The binder covers a patch of EIIAB-Man, from Bacillota, where a helical stretch displays two leucines and a methionine, with polar residues at one end and a loop arginine nearby. The binder itself is a helical minibinder of 89 residues. All the structures and binding effects here are computed predictions, not measurements.

Target sequence: MPIVLTRIDNRLIHGQVAVSWCSEVNANLIVVVDDKVCGDKTQQLLLDMAAPHGVGTRYFSIEEAIKKLPKAGPNQNIFLIVRDVSIIIKLIEGGIPIKEVNVGNMHFKEGKKQISSAISVDEEDINAFKKLGEMGIKCEAKRVPTENGTDMMKLIKEAE

Starting binder: GFRETKEIFERKVARMEKLAEVKVYTEEDFEEVERDVIEMARMFLALQDELEENEGEDREEYEELLKQMYELLRRFNELYLEFKAELFQ

This is the structural model for those sequences.
Amino acid sequence: MPIVLTRIDNRLIHGQVAVSWCSEVNANLIVVVDDKVCGDKTQQLLLDMAAPHGVGTRYFSIEEAIKKLPKAGPNQNIFLIVRDVSIIIKLIEGGIPIKEVNVGNMHFKEGKKQISSAISVDEEDINAFKKLGEMGIKCEAKRVPTENGTDMMKLIKEAE
Amino acid sequence: GFRETKEIFERKVARMEKLAEVKVYTEEDFEEVERDVIEMARMFLALQDELEENEGEDREEYEELLKQMYELLRRFNELYLEFKAELFQ
Repeated sequence: MPIVLTRIDNRLIHGQVAVSWCSEVNANLIVVVDDKVCGDKTQQLLLDMAAPHGVGTRYFSIEEAIKKLPKAGPNQNIFLIVRDVSIIIKLIEGGIPIKEVNVGNMHFKEGKKQISSAISVDEEDINAFKKLGEMGIKCEAKRVPTENGTDMMKLIKEAE
Repeated sequence: GFRETKEIFERKVARMEKLAEVKVYTEEDFEEVERDVIEMARMFLALQDELEENEGEDREEYEELLKQMYELLRRFNELYLEFKAELFQ
């Protein structure tokens, strides 16, 4: 199962961001892991319409992803998308081989601190990124492929 | 704009609810409903993109309108899926 990109994005699949990243990493399958979206046919309708032409979509719960992702064939170049970092930790604990994380968008909401134009975090988020770093997993803030990426731990430290 | 699109969604949902209530379905009705759900989804996505770039004073109002449009789209899509299941089962 070639996971060519793992991305955190609160909007999941949207616009030219999805087109640009799929082209950059040569993805042919987008897998959304979200326990609510997997049962929501209306969100799936909207996400399917936002997906690039010629790229398949799958919508899994966390449990389904752990079970089904290992069964993906070698010709499926998987773009894995989640809404928040906690899902990535659960996937890794379930045995999914995630080695890098792209942080695209983490929306501000009450209780979170903005650390860049597109990224807001609370203490749980920070602890999750620290845990990923301790596992040797690189987490890089990068909205689009043409942008220079920034290390997430650097952004967190500078916001202190 | 946002208000005009919400009014369109409201009219389409009202019509869809009437179709579901009378339970008289033609193939032409299904084709129109299928086009409507796709068009509503396309309109919603376009406004969602507009909202993301909006830094104006009206952003909060537009967020609320978009949430209301999402619920209208959800209602329409639920009825559409029921309609589709009845025709092809």

At the start, the binder's second helix sets Ala41, Phe44 and Leu45 against the patch formed by target Leu45, Leu46 and Met49, while binder Gln48 and Asp49 engage target Arg11. From the third helix, Tyr70, Leu73, Arg74, Asn77 and Leu81 meet target Asp40 through Gln43, and Leu46. Each round mutates the best binder so far, called the parent sequence.

## Round 1

Were the binder to carry Ile8Ala and Ile38Lys, how would it fare against the parent sequence?

Result: It is predicted to do worse.

Binder Lys38 rests against target Met49, which the isoleucine only grazed, but binder Ala41 loses that methionine. Position 8 stays off the interface, though shrinking it might loosen the binder's own packing.

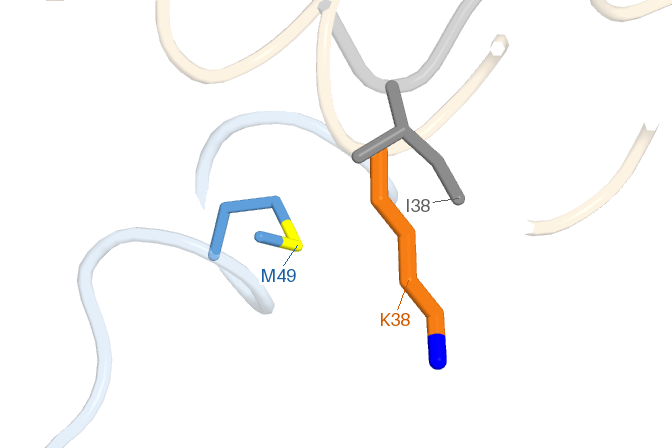
Ile38Lys beside target Met49, with the old side chain gray, the new one orange and target residues blue. Throughout, dashed lines are the polar contacts of just the one model drawn; the text counts only contacts that most of the models share.

## Round 2

Is a variant with Gln68Glu and Asn77Leu at least as good as the parent?

Result: No, it is predicted to fall far short.

No reliable placement on the target emerges. Binder Gln68 has no lasting contact to lose, but Asn77 hydrogen-bonds to target Thr42, which a leucine side chain cannot do.

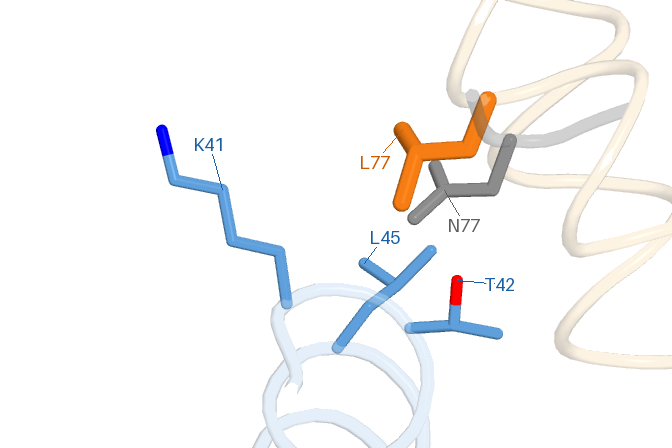
Asn77Leu with target Lys41, Thr42 and Leu45.

## Round 3

Which bin suits Asp36Tyr with Asn77Leu: stronger binder, weaker binder or no change?

Result: A much weaker binder, by prediction.

Again the binding position is uncertain. Binder Asp36 lies outside the interface, so suspicion falls on the recurring loss of the bond to target Thr42.

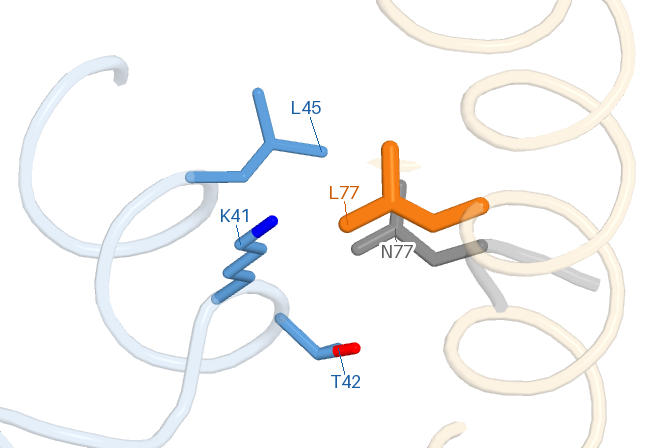
Target Lys41, Thr42 and Leu45 around Asn77Leu.

## Round 4

How would Lys18Arg together with Asn77Leu compare with the parent?

Result: The variant is expected to be far worse.

It too finds no dependable fit. The change at binder position 18 keeps the charge and lies away from the target, strengthening the inference that Asn77Leu is the problem, although it is never tested alone.

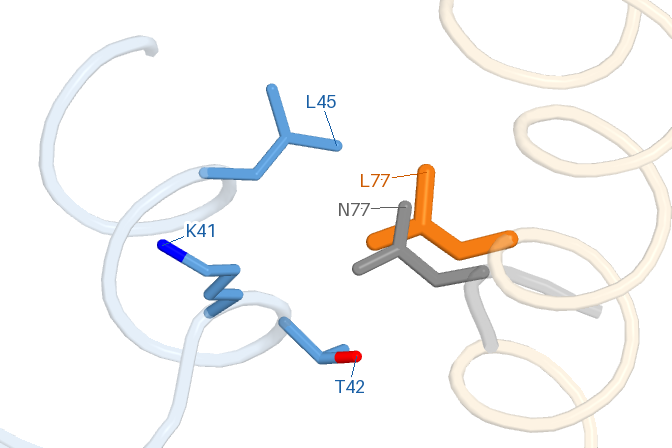
Asn77Leu near target Lys41, Thr42 and Leu45.

## Round 5

With the parent as the bar, do Phe44Met and Glu52Gln clear it?

Result: No, the prediction falls short.

Binder Met44 lies against target Leu46, as the phenylalanine did. Position 52 goes from brushing target Arg11, Asn105 and His107 to brushing Arg11 and His14, and binder Asp49 loses its salt bridge with Arg11. Less negative charge near the arginine, or a floppier side chain on the leucine, could be responsible.

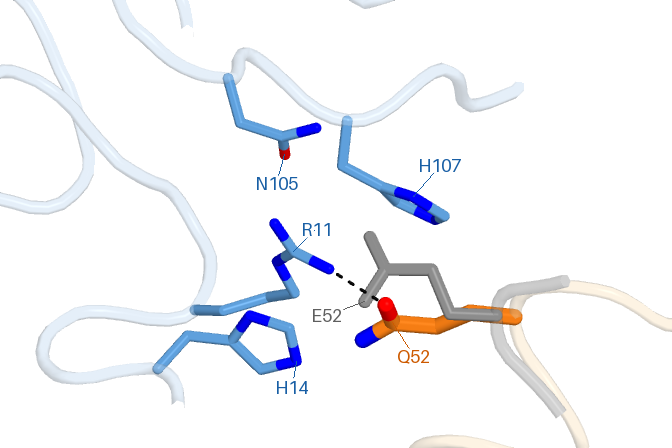
Glu52Gln with target Arg11, His14, Asn105 and His107.

## Round 6

Do Tyr70Trp and Leu81Ala make a stronger binder, a weaker one or no difference?

Result: Predicted binding is much weaker.

The variant has no trustworthy placement. In the parent, Tyr70 hydrogen-bonds to target Asp40 and nestles against Thr42, Gln43 and Leu46, while binder Leu81 leans on target Lys41. Tryptophan may be too bulky for the first site, or alanine too short for the second.

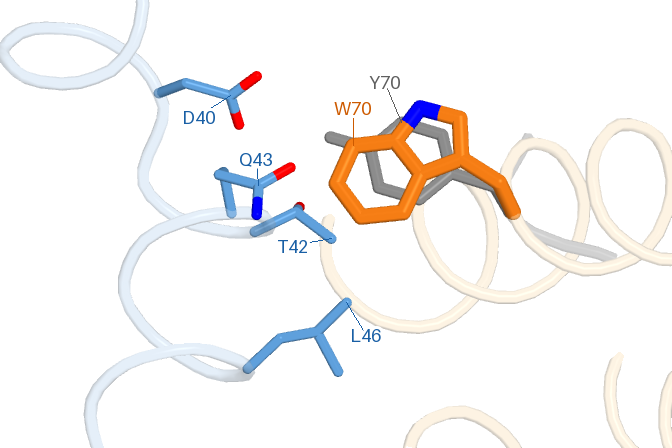
Tyr70Trp with target Asp40, Thr42, Gln43 and Leu46.

## Round 7

If the binder takes Ala41Ser and Leu45Phe, how does it fare?

Result: Far worse than the parent, in the model.

The complex cannot be modelled with confidence. Binder Ala41 normally tucks against target Leu45 and Met49, and binder Leu45 against target Leu46. A hydroxyl may suit that greasy surface poorly, and an aromatic ring may crowd it.

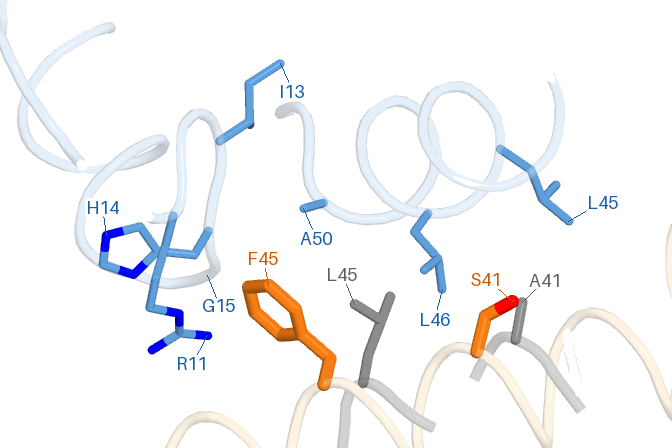
Binder mutations Leu45Phe and Ala41Ser with target Arg11, Ile13, His14, Gly15, Leu45, Leu46 and Ala50.

## Round 8

Does a binder with Val37Leu and Arg74Glu at least equal the parent?

Result: Yes, it is predicted to roughly match it, and the parent stays.

Binder Leu37 makes fuller contact with target Leu45 than valine did. Binder position 74 trades a salt bridge with target Asp40 for a like charge beside it, while touching Thr42. Either that bridge matters little or the added packing offsets its loss.

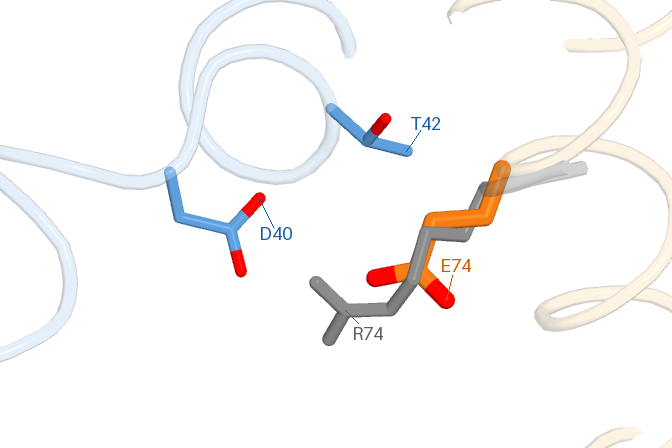
Arg74Glu with target Asp40 and Thr42.

## Round 9

Where do Leu45Lys and Leu81Asp belong: stronger, weaker or unchanged?

Result: Much weaker, according to the prediction.

No convincing arrangement is found. Both binder leucines, one on target Leu46 and one on target Lys41, become charged. Aspartate might seem a good partner for lysine, but shielding charges from water is costly and may outweigh any attraction.

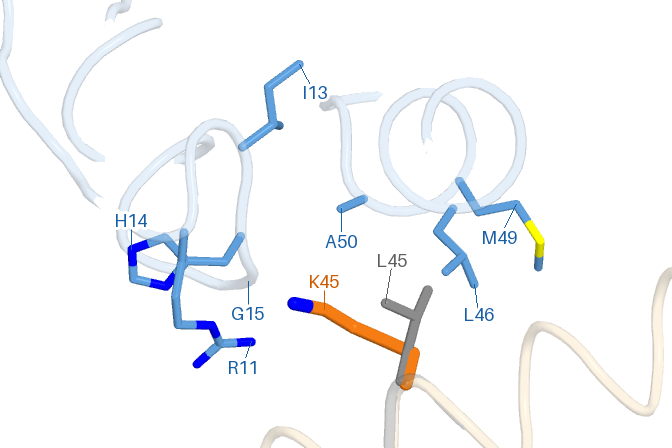
Binder mutation Leu45Lys, laid onto the parent's pose, with target Arg11, Ile13, His14, Gly15, Leu46, Met49 and Alá50.

## Round 10

How would a binder carrying Ala41His and Leu45Val stand against the parent?

Result: It is expected to do far worse.

Its position on the target is unresolved. Histidine needs much more room than alanine beside target Leu45 and Met49, while valine is less suited to a helix and may not reach target Leu46.

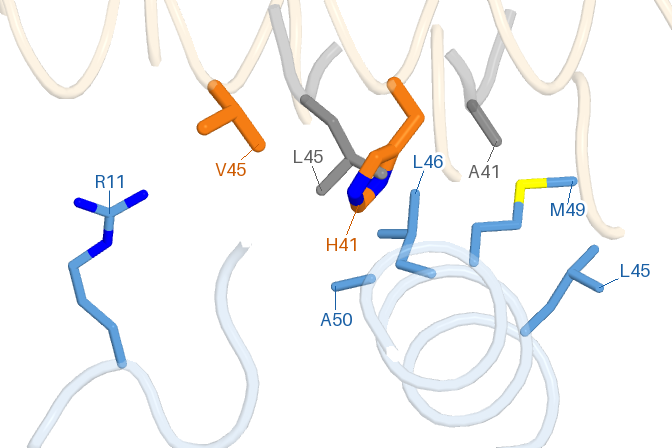
Binder mutations Ala41His and Leu45Val with target Arg11, Leu45, Leu46, Met49 and Ala50.

## Round 11

Do Leu45Asn and Asn54Ala meet the parent's standard?

Result: Yes, they are predicted to surpass it, and this variant becomes the parent sequence.

Binder Asn45 still lies against target Leu46 and adds a hydrogen bond to its backbone, although binder Ala41 loses target Met49. Asparagine is close to leucine in shape, and its amide can satisfy a backbone group. That plausibly explains the gain, but Ala54, in a binder loop off the interface, may contribute.

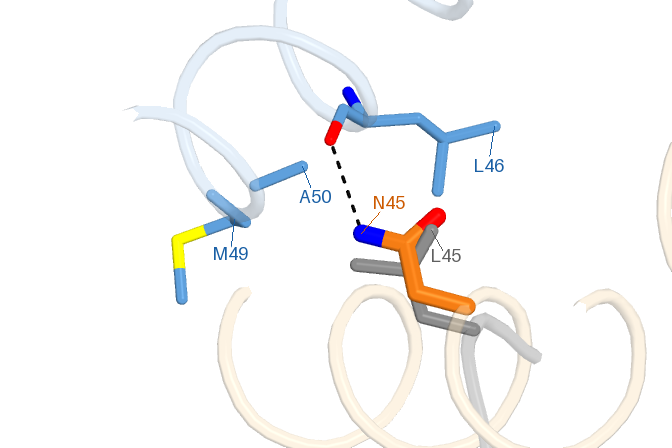
Binder mutation Leu45Asn with target Leu46, Met49 and Ala50.

## Round 12

Are Asp49Asn and Glu52Val strengthening, weakening or neutral?

Result: Greatly weakening, by prediction.

No reliable complex results. In the parent, Asp49 forms a salt bridge with target Arg11 and Glu52 lies against it. Removing both negative charges probably strips the arginine of its partners.

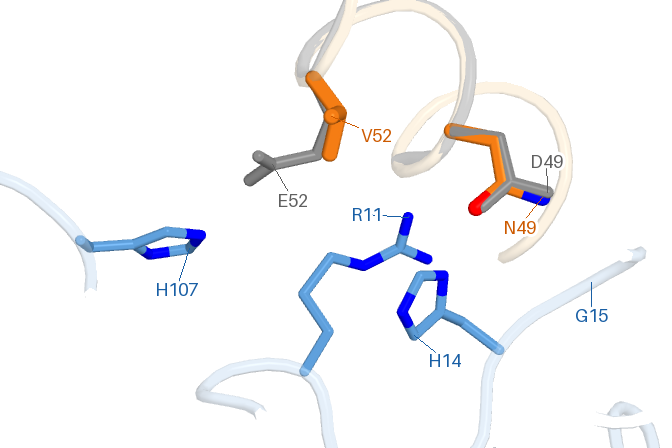
Glu52Val and Asp49Asn, laid onto the parent's pose, with target Arg11, His14, Gly15 and His107.

## Round 13

Were the binder given Val37Tyr and Asn45His, how would it compare?

Result: It is predicted to be far worse.

The model cannot place it securely. Binder Val37 only skims target Leu45, while binder Asn45 hydrogen-bonds to the backbone of target Leu46. Both replacements bring rings, and either might hold the surfaces apart.

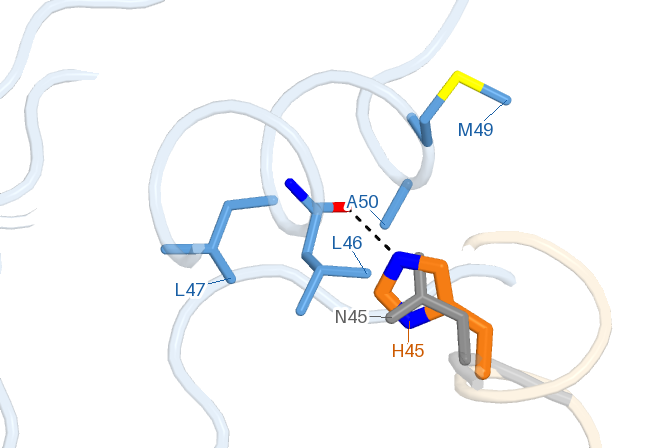
Asn45His with target Leu46, Leu47, Met49 and Ala50.

## Round 14

Is a variant with Ile38Lys and Glu39Ala as good as the parent?

Result: Yes, and better by prediction, so both mutations are carried forward.

Binder Lys38 settles against target Met49, which isoleucine scarcely reached; lysine's long hydrocarbon stem can pack while its charge stays in water. Binder Ala41 regains Met49, and binder Glu52 gains a salt bridge with target Arg11. Position 39 stays clear of the target. Since Ile38Lys also appears in the losing variant of round 1, its value may depend on the accompanying mutations.

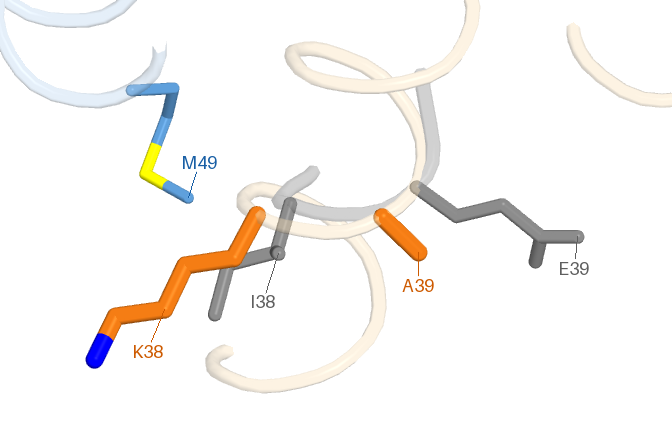
Ile38Lys and Glu39Ala with target Met49.

## Round 15

Which bin takes Phe44Tyr with Asn77Leu: stronger, weaker or unchanged?

Result: Much weaker, as modelled.

Binder Leu77 touches target Thr42 and Leu45 without the hydrogen bond, and binder Tyr44 almost loses target Leu46. The binder shifts: its Lys38 and Arg42 leave target Met49, and its Ala41 leaves target Leu45. New contacts from binder Val37 to target Met49, Glu78 to Thr42 and Arg74 to Asp40, the last a salt bridge, do not compensate. Asn77 may help hold the binder in register.

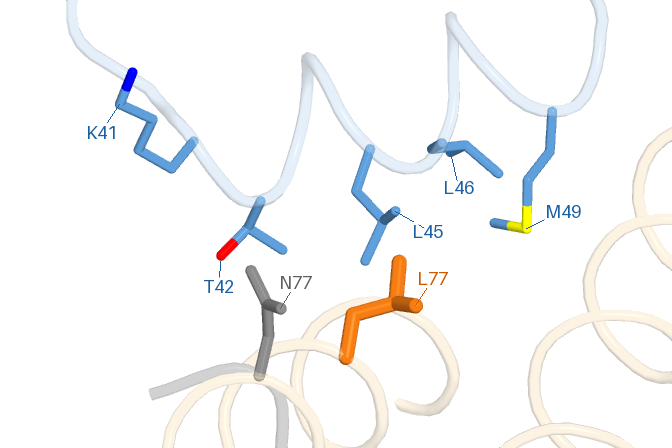
Asn77Leu with target Lys41, Thr42, Leu45, Leu46 and Met49.

## Round 16

How would the binder fare with Val37Leu and Leu81Glu?

Result: Worse than the parent, the model predicts.

Binder Leu37 again reaches target Leu45, but binder Glu81 only brushes target Lys41, with no salt bridge. Binder Lys38 and Ala41 also lose target Met49. Leucine at 81 seems useful for covering the lysine's nonpolar stem.

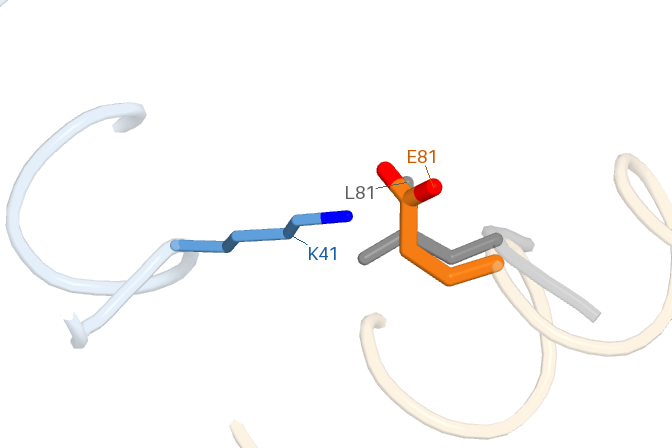
Leu81Glu beside target Lys41.

## Round 17

Do Gln68Glu and Arg75Glu keep the binder up to the parent's level?

Result: Yes, they are predicted to about match it, and the parent is retained.

Neither third-helix position engages the target before or after, which probably explains the tolerance. This also suggests that Gln68Glu is not the culprit in round 2.

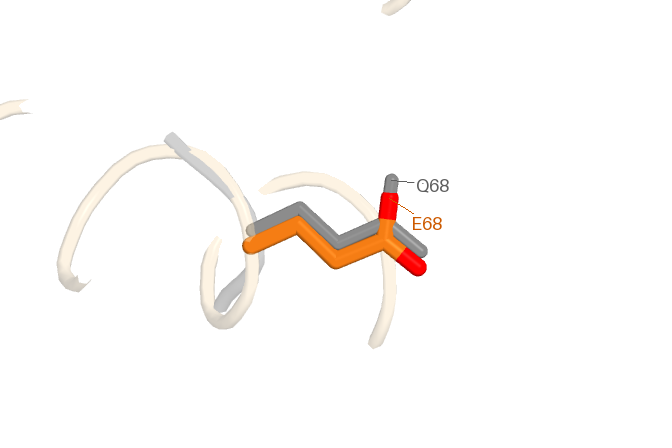
Gln68Glu, with no target residue close enough to be drawn.

## Round 18

Do Phe44Tyr and Asn45His give a stronger binder, a weaker one or no change?

Result: A much weaker binder is predicted.

Both binder residues still lie against target Leu46, and His45 keeps the backbone hydrogen bond. Binder Tyr70 gains target Gln43, while binder Ala41 loses target Met49. These modest changes do not explain so large a drop.

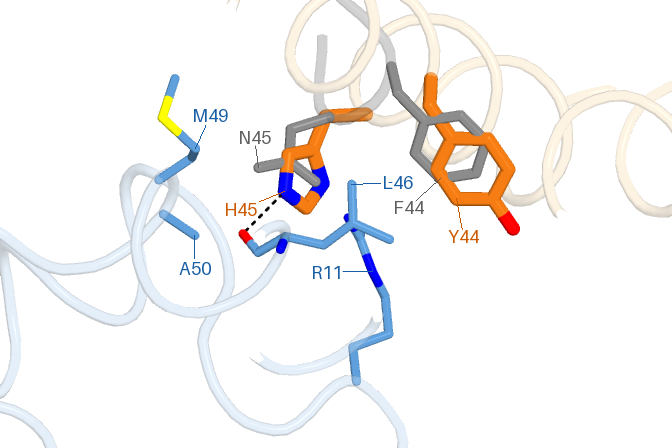
Asn45His and Phe44Tyr with target Arg11, Leu46, Met49 and Ala50.

## What the target wants

The best design comes from round 14 and carries Ile38Lys, Glu39Ala, Leu45Asn and Asn54Ala. It is predicted to bind far better than the start, with a confidently modelled interface.

Final binder: GFRETKEIFERKVARMEKLAEVKVYTEEDFEEVERDVKAMARMFNALQDELEEAEGEDREEYEELLKQMYELLRRFNELYLEFKAELFQ

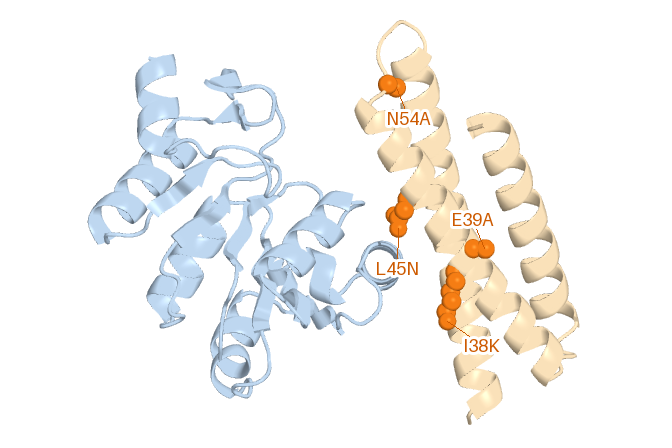
The whole final complex, with the target pale blue, the binder pale orange and side chains that differ from the start as orange spheres.

The predictions favor close, uncrowded packing over target Leu45, Leu46 and Met49. The binder supplies a small Ala41, nonpolar Phe44 and Leu73, and the aromatic Tyr70, with the long side chains of Lys38 and Arg42 against the methionine. Binder Leu81 covers target Lys41.

They also favor well-placed polar partners: binder Asn45 for the backbone of target Leu46, binder Asn77 for target Thr42, and acidic residues at binder 49 and 52 for target Arg11. The salt bridge to target Asp40 appears dispensable, since the final design lacks it, and binder positions 68 and 75 tolerate acids.

Because mutations come in pairs, individual blame remains an inference. Still, the predictions argue against leucine at binder position 77, rings at 41 or 45, replacing Phe44, neutralizing the acids facing target Arg11, and exchanging binder Leu81 for a small or acidic residue.